Client: The target is a phage gp6-like head-tail connector protein from Lactobacillales: MVPITAEITKEYKELYVKESGLGVESDEVFKNNLTNAYQYVIEHSDDFDITKDRTGKMLVFDRARYVRANASELFYQNFLPDLNSFGFKLAMERDTSAS

The starting binder is this nanobody: QVQLQESGGGLVQPGGSLRLSCAASGLTSDPDVMSWYRQAPGKERELVATTISIVDSTQYADSVKGRFTISRDNAKNTVSLQMNSLKPEDTAVYYCNLILLTPHYDIYYWGQGTQVTVSS

Predicted structure:
């Protein structure tokens, strides 16, 4: 299953692709980077439907933009509380459904 | 208006050294990431060295480890690249890159490039 669609890739590019002087990477490169970012987020929180959970989607986008900027260590340092809160939210959603 | 001015490129013999410098003006805040890239004719631009200001982290391409050193002076918004033991394969245009990471988008600044040529 490939959760990163062309529409999600387009949305990411519209939010975060800005200018400076490099040629823009291909859509396949952006899709691959977003796929890797999704894997990172679920490994540090829990699985979720990226088309329905805006908090999870924005964490994926934040991970992808930091990696693209060669700043992946800074993402972990800055977003660890958000990843933990998101994982807690998802766990509470499972418990409510299971009880 | 943000401007990046690169300097220090030139022609050098194999085994020689060069020091590249990149001075930024017009910045309203300190960059989060400072990098050097290079691009040889007919090749894609590749990352050479990166420094991340807050976490005091540096990263280098495998091809330059042990030979190149990136350094920064945050008071002057200056990033430098010391290049030692230069090889013909290091011949390229070298670009300075500064990134501001904002809550909603990234701002990338690029210099014009400085030519480094290593030949006998």
């Amino acid at each position: 299953m490939v959760p990163i669609t062309a529409e999600i890739t387009k949305e990411y590019k519209e939010l975060y692709v800005k200018e400076s002087g490099l040629g823009v990477e291909s859509d396949e490169v952006f899709k691959n980077n977003l796929t890797n970012a999704y894997q990172y987020v679920i490994e540090h929180s829990d699985d979720f439907d990226i088309t329905k959970d805006r908090t999870g989607k924005m964490l994926v986008f934040d991970r992808a933009r930091y990696v693209r900027a060669n700043a992946s260590e800074l993402f972990y340092q800055n977003f660890l509380p958000d990843l933990n809160s998101f994982g807690f939210k998802l766990a509470m959603e499972r418990d409510t459904s299971a009880s | 208006q943000v401007q990046l001015q690169e300097s220090g490129g030139g022609l050098v013999q194999p085994g020689g050294s060069l020091r590249l410098s990149c001075a930024a003006s017009g910045l309203t805040s300190d960059p989060d990431v400072m990098s050097w890239y290079r691009q040889a004719p007919g090749k894609e631009r590749e990352l050479v060295a990166t420094t991340i200001s807050i976490v005091d982290s540096t990263q280098y391409a495998d091809s330059v480890k042990g030979r190149f050193t990136i350094s920064r002076d945050n008071a002057k918004n200056t990033v430098s690249l010391q290049m030692n033991s230069l090889k013909p394969e290091d011949t390229a245009v070298y670009y300075c890159n500064l990134i501001l990471l904002t809550p909603h988008y990234d701002i990338y600044y690029w210099g014009q490039g400085t030519q480094v040529t290593v030949s006998s």

Where does it sit?

Consultant: Mainly against the target's helical residues from Asp62 to Phe79, with Asn70 in a loop among them, and beside the stretch from Tyr16 to Glu25. It uses CDR2, CDR3 and part of its framework. Numbering is sequential along each chain, with no antibody scheme. All structures and outcomes here are unverified predictions from a model.

Client: How does the Y109A mutant bind compared with the starting design?

Consultant: It is predicted to bind more weakly. The binder's Tyr109, in CDR3, only grazes the target's Ser20, yet with alanine the model finds no reliable pose. So little contact doesn't explain the loss; the ring may support the loop itself.

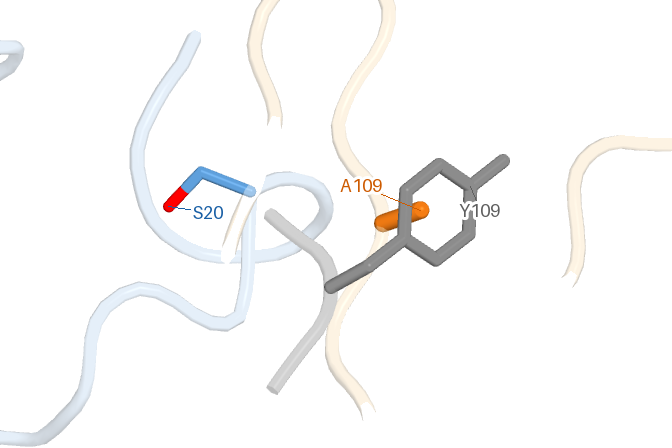
Y109A near the target's Ser20, with the old side chain gray, the new one orange and target residues blue. Only one of the repeated predictions is pictured each time, with dashes for its possible hydrogen bonds; the text follows the consensus of the predictions, so the two can differ.

Client: Does Y108N leave the target bound more firmly?

Consultant: No, less firmly, by prediction. Tyr108 in CDR3 makes a backbone hydrogen bond to the target's Ser20, while the asparagine mutant has no dependable placement. Asparagine could offer the same backbone, so the missing ring probably matters.

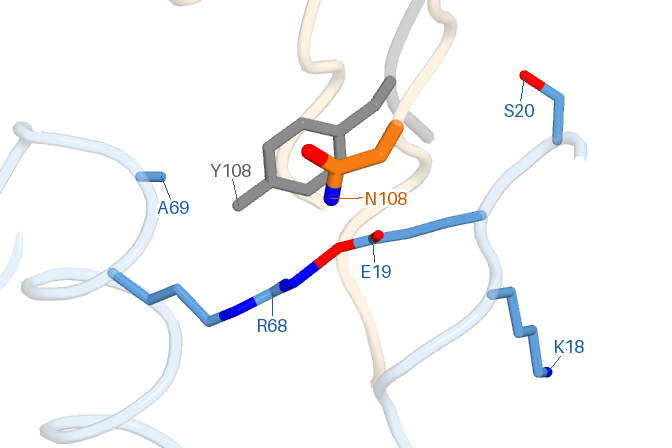
Y108N with the target's Lys18, Glu19, Ser20, Arg68 and Ala69.

Client: Quick check on Y105F: gain, loss or wash?

Consultant: A predicted wash. At this CDR3 position, both rings just brush the target's Leu15 and Tyr16, so the hydroxyl seems dispensable. The starting sequence remains the working design.

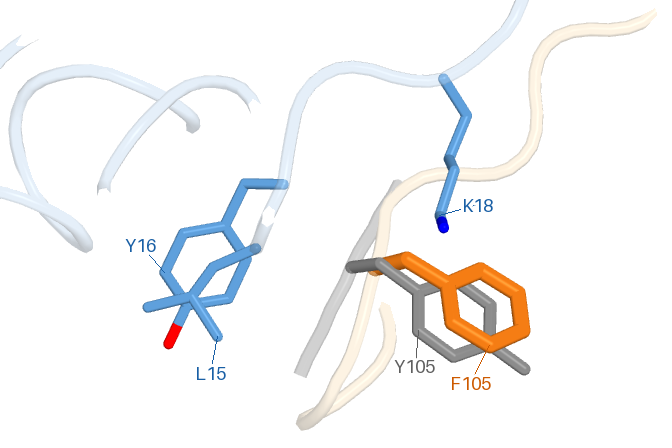
Y105F beside the target's Leu15, Tyr16 and Lys18.

Client: Does L101I compromise binding?

Consultant: No, it's a predicted improvement. Either side chain lies against the target's Tyr66, but the neighbours in CDR3 gain backbone hydrogen bonds: Thr102 to Tyr66, and Pro103 to the target's Arg65. Isoleucine branches closer to the backbone and may settle the loop into a better shape. That apparently outweighs the binder's Ile52 losing Ala71 and its Trp110 losing Gly21. This becomes the working design.

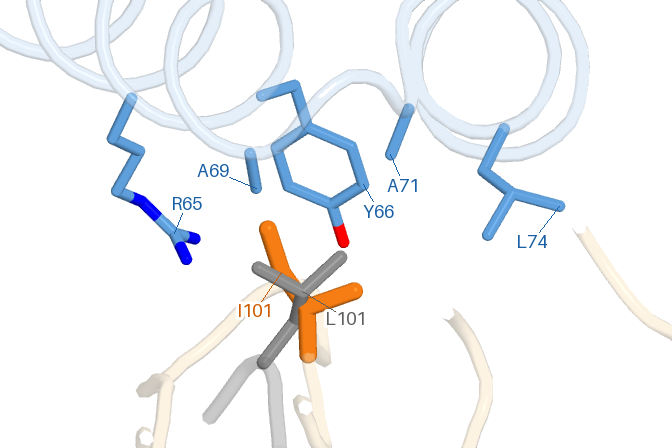
L101I among the target's Arg65, Tyr66, Ala69, Ala71 and Leu74.

Client: Assess whether T50I damages binding.

Consultant: It does; computed binding suffers badly. Thr50 in CDR2 rests against the target's Asn70, and isoleucine leaves no convincing pose. A larger, wholly nonpolar group may crowd that polar amide, which also hydrogen-bonds to the binder's Tyr37.

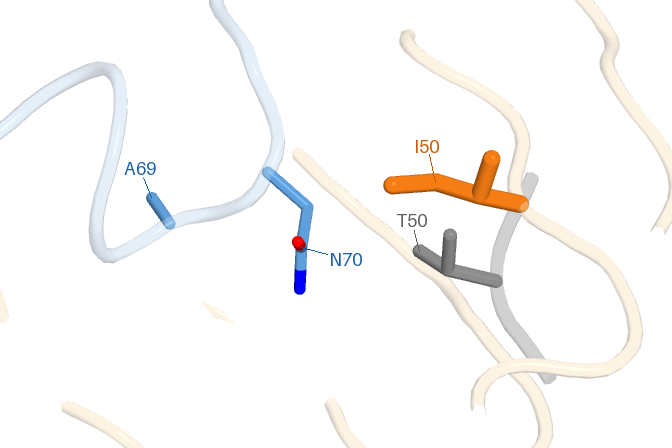
T50I next to the target's Ala69 and Asn70.

Client: Is binding increased, decreased or unchanged with Y105L?

Consultant: Sharply decreased, in the model. Tyr105 now only skims the target's Arg65, yet the leucine mutant cannot be placed with confidence. Since phenylalanine is tolerated in the starting design, a flat ring may matter more than hydrophobicity alone.

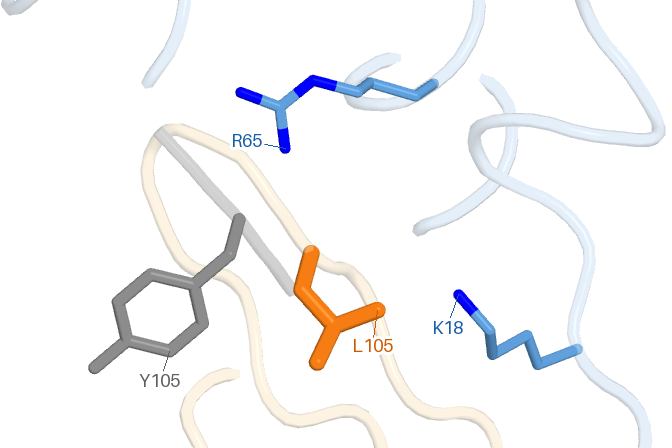
Y105L near the target's Lys18 and Arg65.

Client: How does Y105D compare with the working design?

Consultant: It is expected to bind far more weakly. Aspartate might seem a natural partner for the target's Arg65, but the tyrosine's light touch gives way to an uncertain pose. A negative charge apparently cannot stand in for the ring.

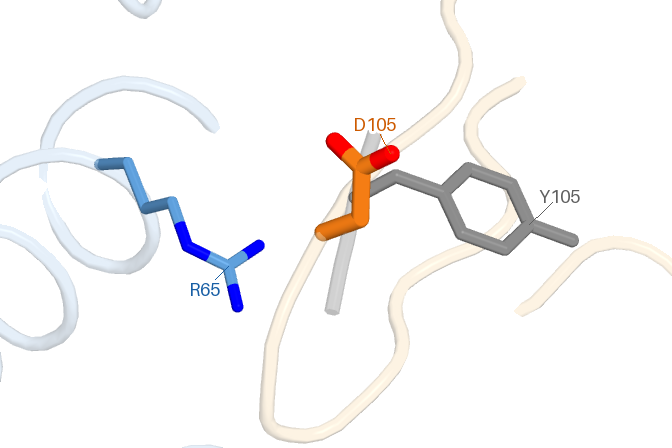
Y105D with the target's Arg65.

Client: With Ile101 in place, does Y108N hold the target more firmly?

Consultant: No, much less firmly, the model says. Here Tyr108 leans on the target's Ala69, and asparagine again yields no trustworthy pose. A small polar amide is probably a poor cover for that methyl group.

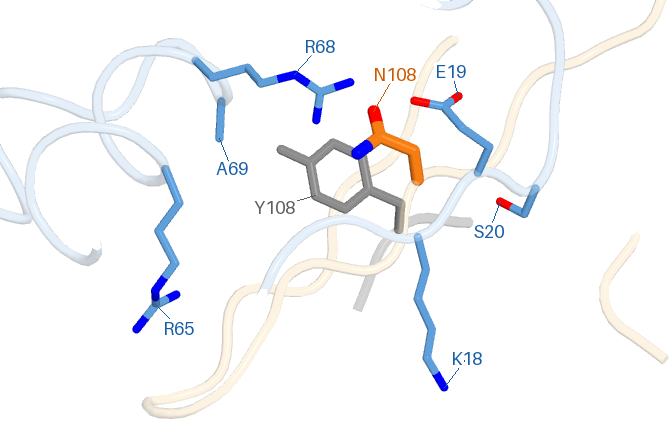
Y108N amid the target's Glu19, Ser20, Arg65, Arg68 and Ala69.

Client: I101G: gain, loss or wash?

Consultant: A large predicted loss. Ile101 nestles against the target's Tyr66, whereas the glycine mutant has no well-defined pose. Removing the side chain likely costs both that packing and some of the loop's stiffness.

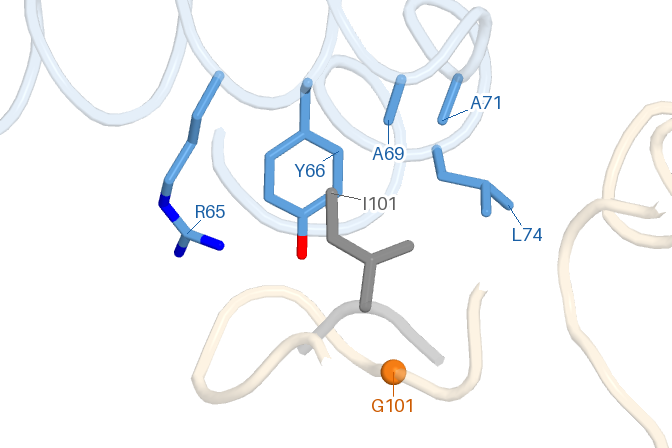
I101G laid onto the earlier design's pose, with the target's Tyr66, Ala69, Ala71 and Leu74.

Client: Does H104R compromise binding?

Consultant: Yes, it is predicted to. His104 in CDR3 makes only glancing contact with the target's Arg65, and the arginine mutant's placement is unreliable. Repulsion between two positive side chains is plausible, though no dependable structure shows it.

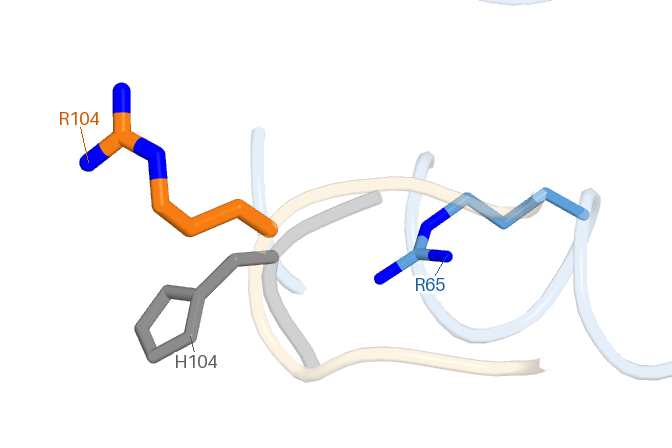
H104R laid onto the earlier design's pose, near the target's Arg65.

Client: Assess whether I101E does any damage.

Consultant: It does; modelled binding falls steeply. Isoleucine's contact with the target's Tyr66 gives way to no credible pose. Glutamate would bring a charge into a largely nonpolar patch, so bulk alone seems insufficient at a position that accepts leucine and prefers isoleucine.

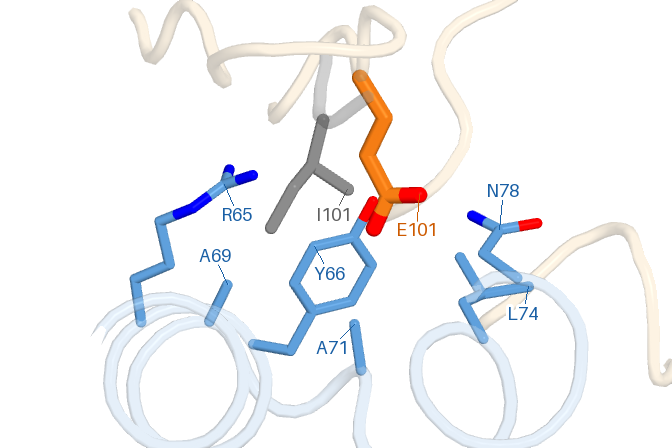
I101E laid onto the earlier design's pose, with the target's Arg65, Tyr66, Ala71, Leu74 and Asn78.

Client: Classify the effect of Y108H on binding.

Consultant: Greatly decreased, as computed. Tyr108 covers the target's Ala69, but with histidine the model cannot settle on an arrangement. Histidine is aromatic too, so its ring is presumably too small or too polar for this spot.

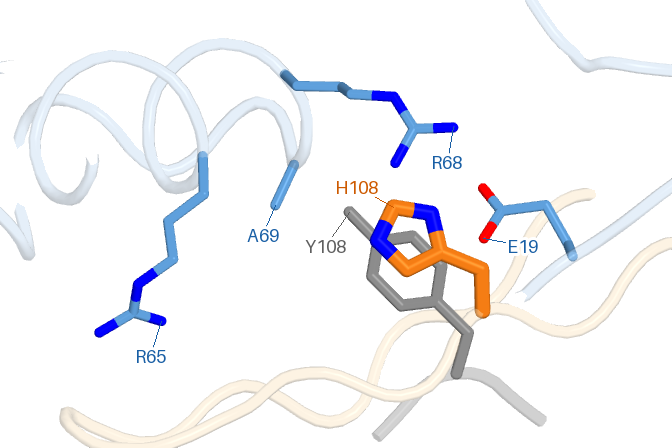
Y108H facing the target's Glu19, Arg65, Arg68 and Ala69.

Client: How does the Y108W mutant compare?

Consultant: It is predicted to bind more tightly. Tryptophan keeps tyrosine's contact with the target's Ala69 and extends to Arg68. A broad ring can lie along an arginine side chain, and a need for surface area would also fit the losses with asparagine and histidine. The gain comes even though the binder's Asp106 loses its salt bridge to Arg65. The working design now carries L101I/Y108W.

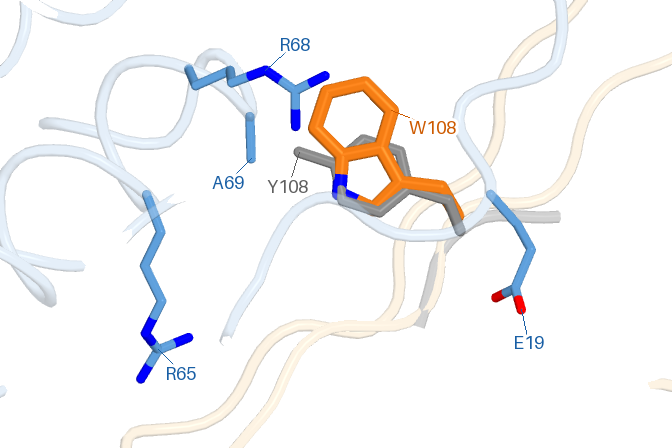
Y108W facing the target's Glu19, Arg65, Arg68 and Ala69.

Client: Does T102S give a firmer hold?

Consultant: No, the predicted hold is weaker. Serine keeps threonine's backbone hydrogen bonds to the target's Arg65 and Tyr66, and the binder's Asp106 even regains its salt bridge. The contacts don't account for the drop; threonine's extra methyl may help shape CDR3.

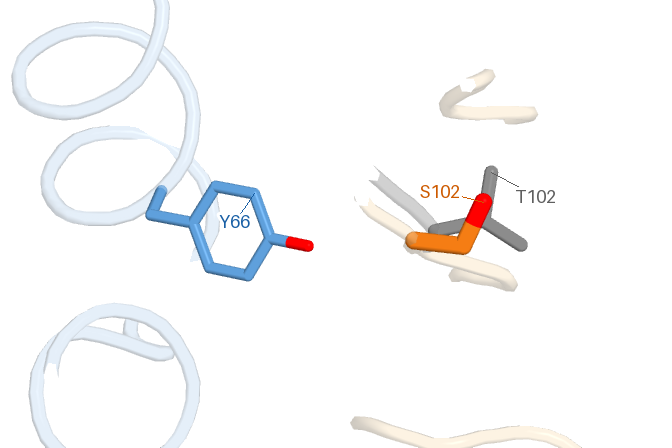
T102S beside the target's Tyr66.

Client: Gain, loss or wash for I52L?

Consultant: A predicted gain. In the working design, Ile52 of CDR2 meets only the target's Leu74, while leucine reaches both Leu74 and Ala71. Branching farther from the backbone seems to let it span this nonpolar pair. The swap is kept, giving I52L/L101I/Y108W.

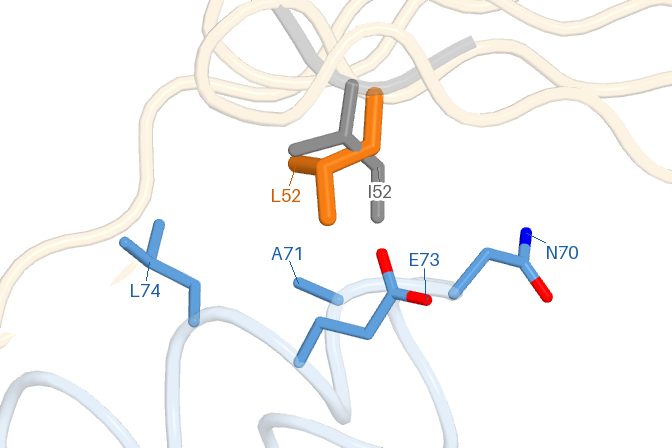
I52L with the target's Asn70, Ala71, Glu73 and Leu74.

Client: Does Y105Q compromise binding?

Consultant: Yes, severely, in the prediction. Glutamine grazes the target's Arg65 as tyrosine does, but the binder's Thr102 loses its backbone hydrogen bond to Tyr66. A close approach of like charges, between the binder's Arg45 and the target's Arg68, also disappears without rescuing the mutant. Taken with leucine and aspartate, this suggests the ring helps organize the loop.

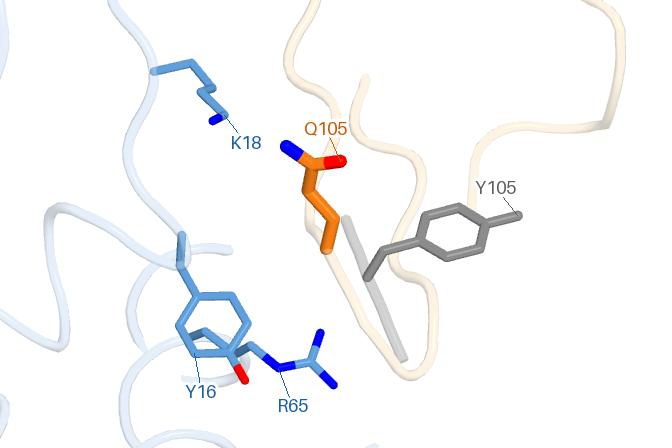
Y105Q near the target's Tyr16, Lys18 and Arg65.

Client: Assess whether P103A harms binding.

Consultant: It does; expected binding drops heavily. Alanine retains proline's backbone hydrogen bond to the target's Arg65 but loses its packing against Phe79, and the binder's Thr102 lets go of Tyr66. Its Val55 picks up Leu74 and its Arg45 moves clear of Arg68, but neither compensates. Proline likely supplies both a nonpolar contact and a rigid turn.

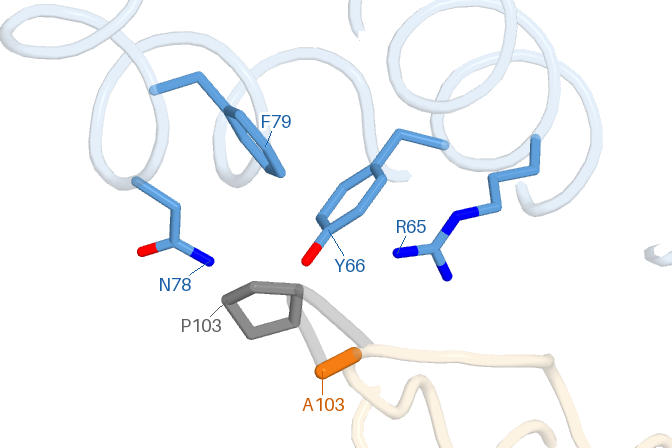
P103A with the target's Arg65, Tyr66, Asn78 and Phe79.

Client: Is binding increased, decreased or unchanged with T102L?

Consultant: Strongly decreased, by prediction. Of threonine's two backbone hydrogen bonds, leucine keeps the one to the target's Arg65 and loses the one to Tyr66. The binder's Trp110 regains Gly21 and the Arg45 charge conflict eases, to no avail. Since serine also falls short, threonine's pairing of a hydroxyl with a compact branch seems to suit this loop.

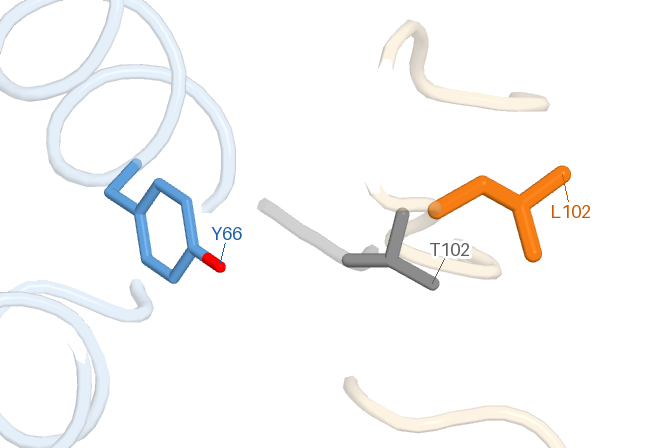
T102L beside the target's Tyr66.

Client: Which design comes out best overall?

Consultant: I52L/L101I/Y108W, which is predicted to bind far better than the start, although confidence in its interface is only moderate. Its sequence is: QVQLQESGGGLVQPGGSLRLSCAASGLTSDPDVMSWYRQAPGKERELVATTLSIVDSTQYADSVKGRFTISRDNAKNTVSLQMNSLKPEDTAVYYCNLILITPHYDIWYWGQGTQVTVSS

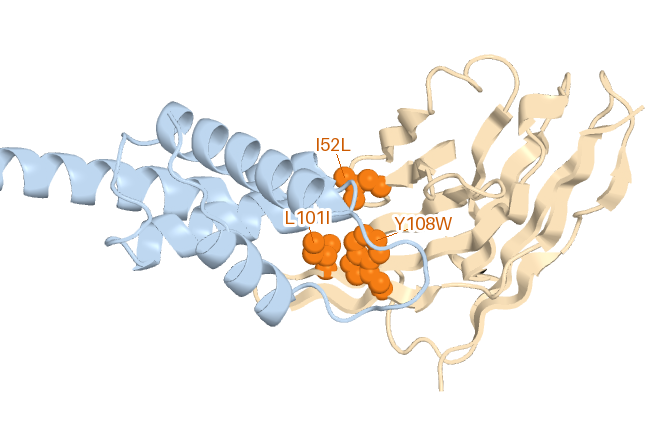
The whole final complex, with the target pale blue, the binder pale orange and the side chains changed from the start as orange spheres.

Client: So what does this target want from a binder?

Consultant: The predictions favor close nonpolar packing around a well-shaped CDR3. That means isoleucine at binder position 101 against the target's Tyr66, tryptophan at 108 across Arg68 and Ala69, and leucine at 52 over Ala71 and Leu74. They favor keeping Thr102 and Pro103, whose backbones bond to the target and whose proline ring meets Phe79, and the small Thr50 against Asn70. An aromatic ring at 105, along with His104 and Tyr109, appears worth retaining despite scant contact.

The binder's Tyr37 and Ser57 supply hydrogen bonds to Asn70 and Glu73, and its Arg45, Tyr95 and Trp110 gather around Leu22, though no swap tests these.

The predictions disfavor glycine or glutamate at 101, smaller polar residues at 108, nonaromatic residues at 105, arginine at 104 and extra nonpolar bulk at 50 or 102. In these models, neither restoring a salt bridge nor relieving a charge conflict makes up for a poorer fit in CDR3.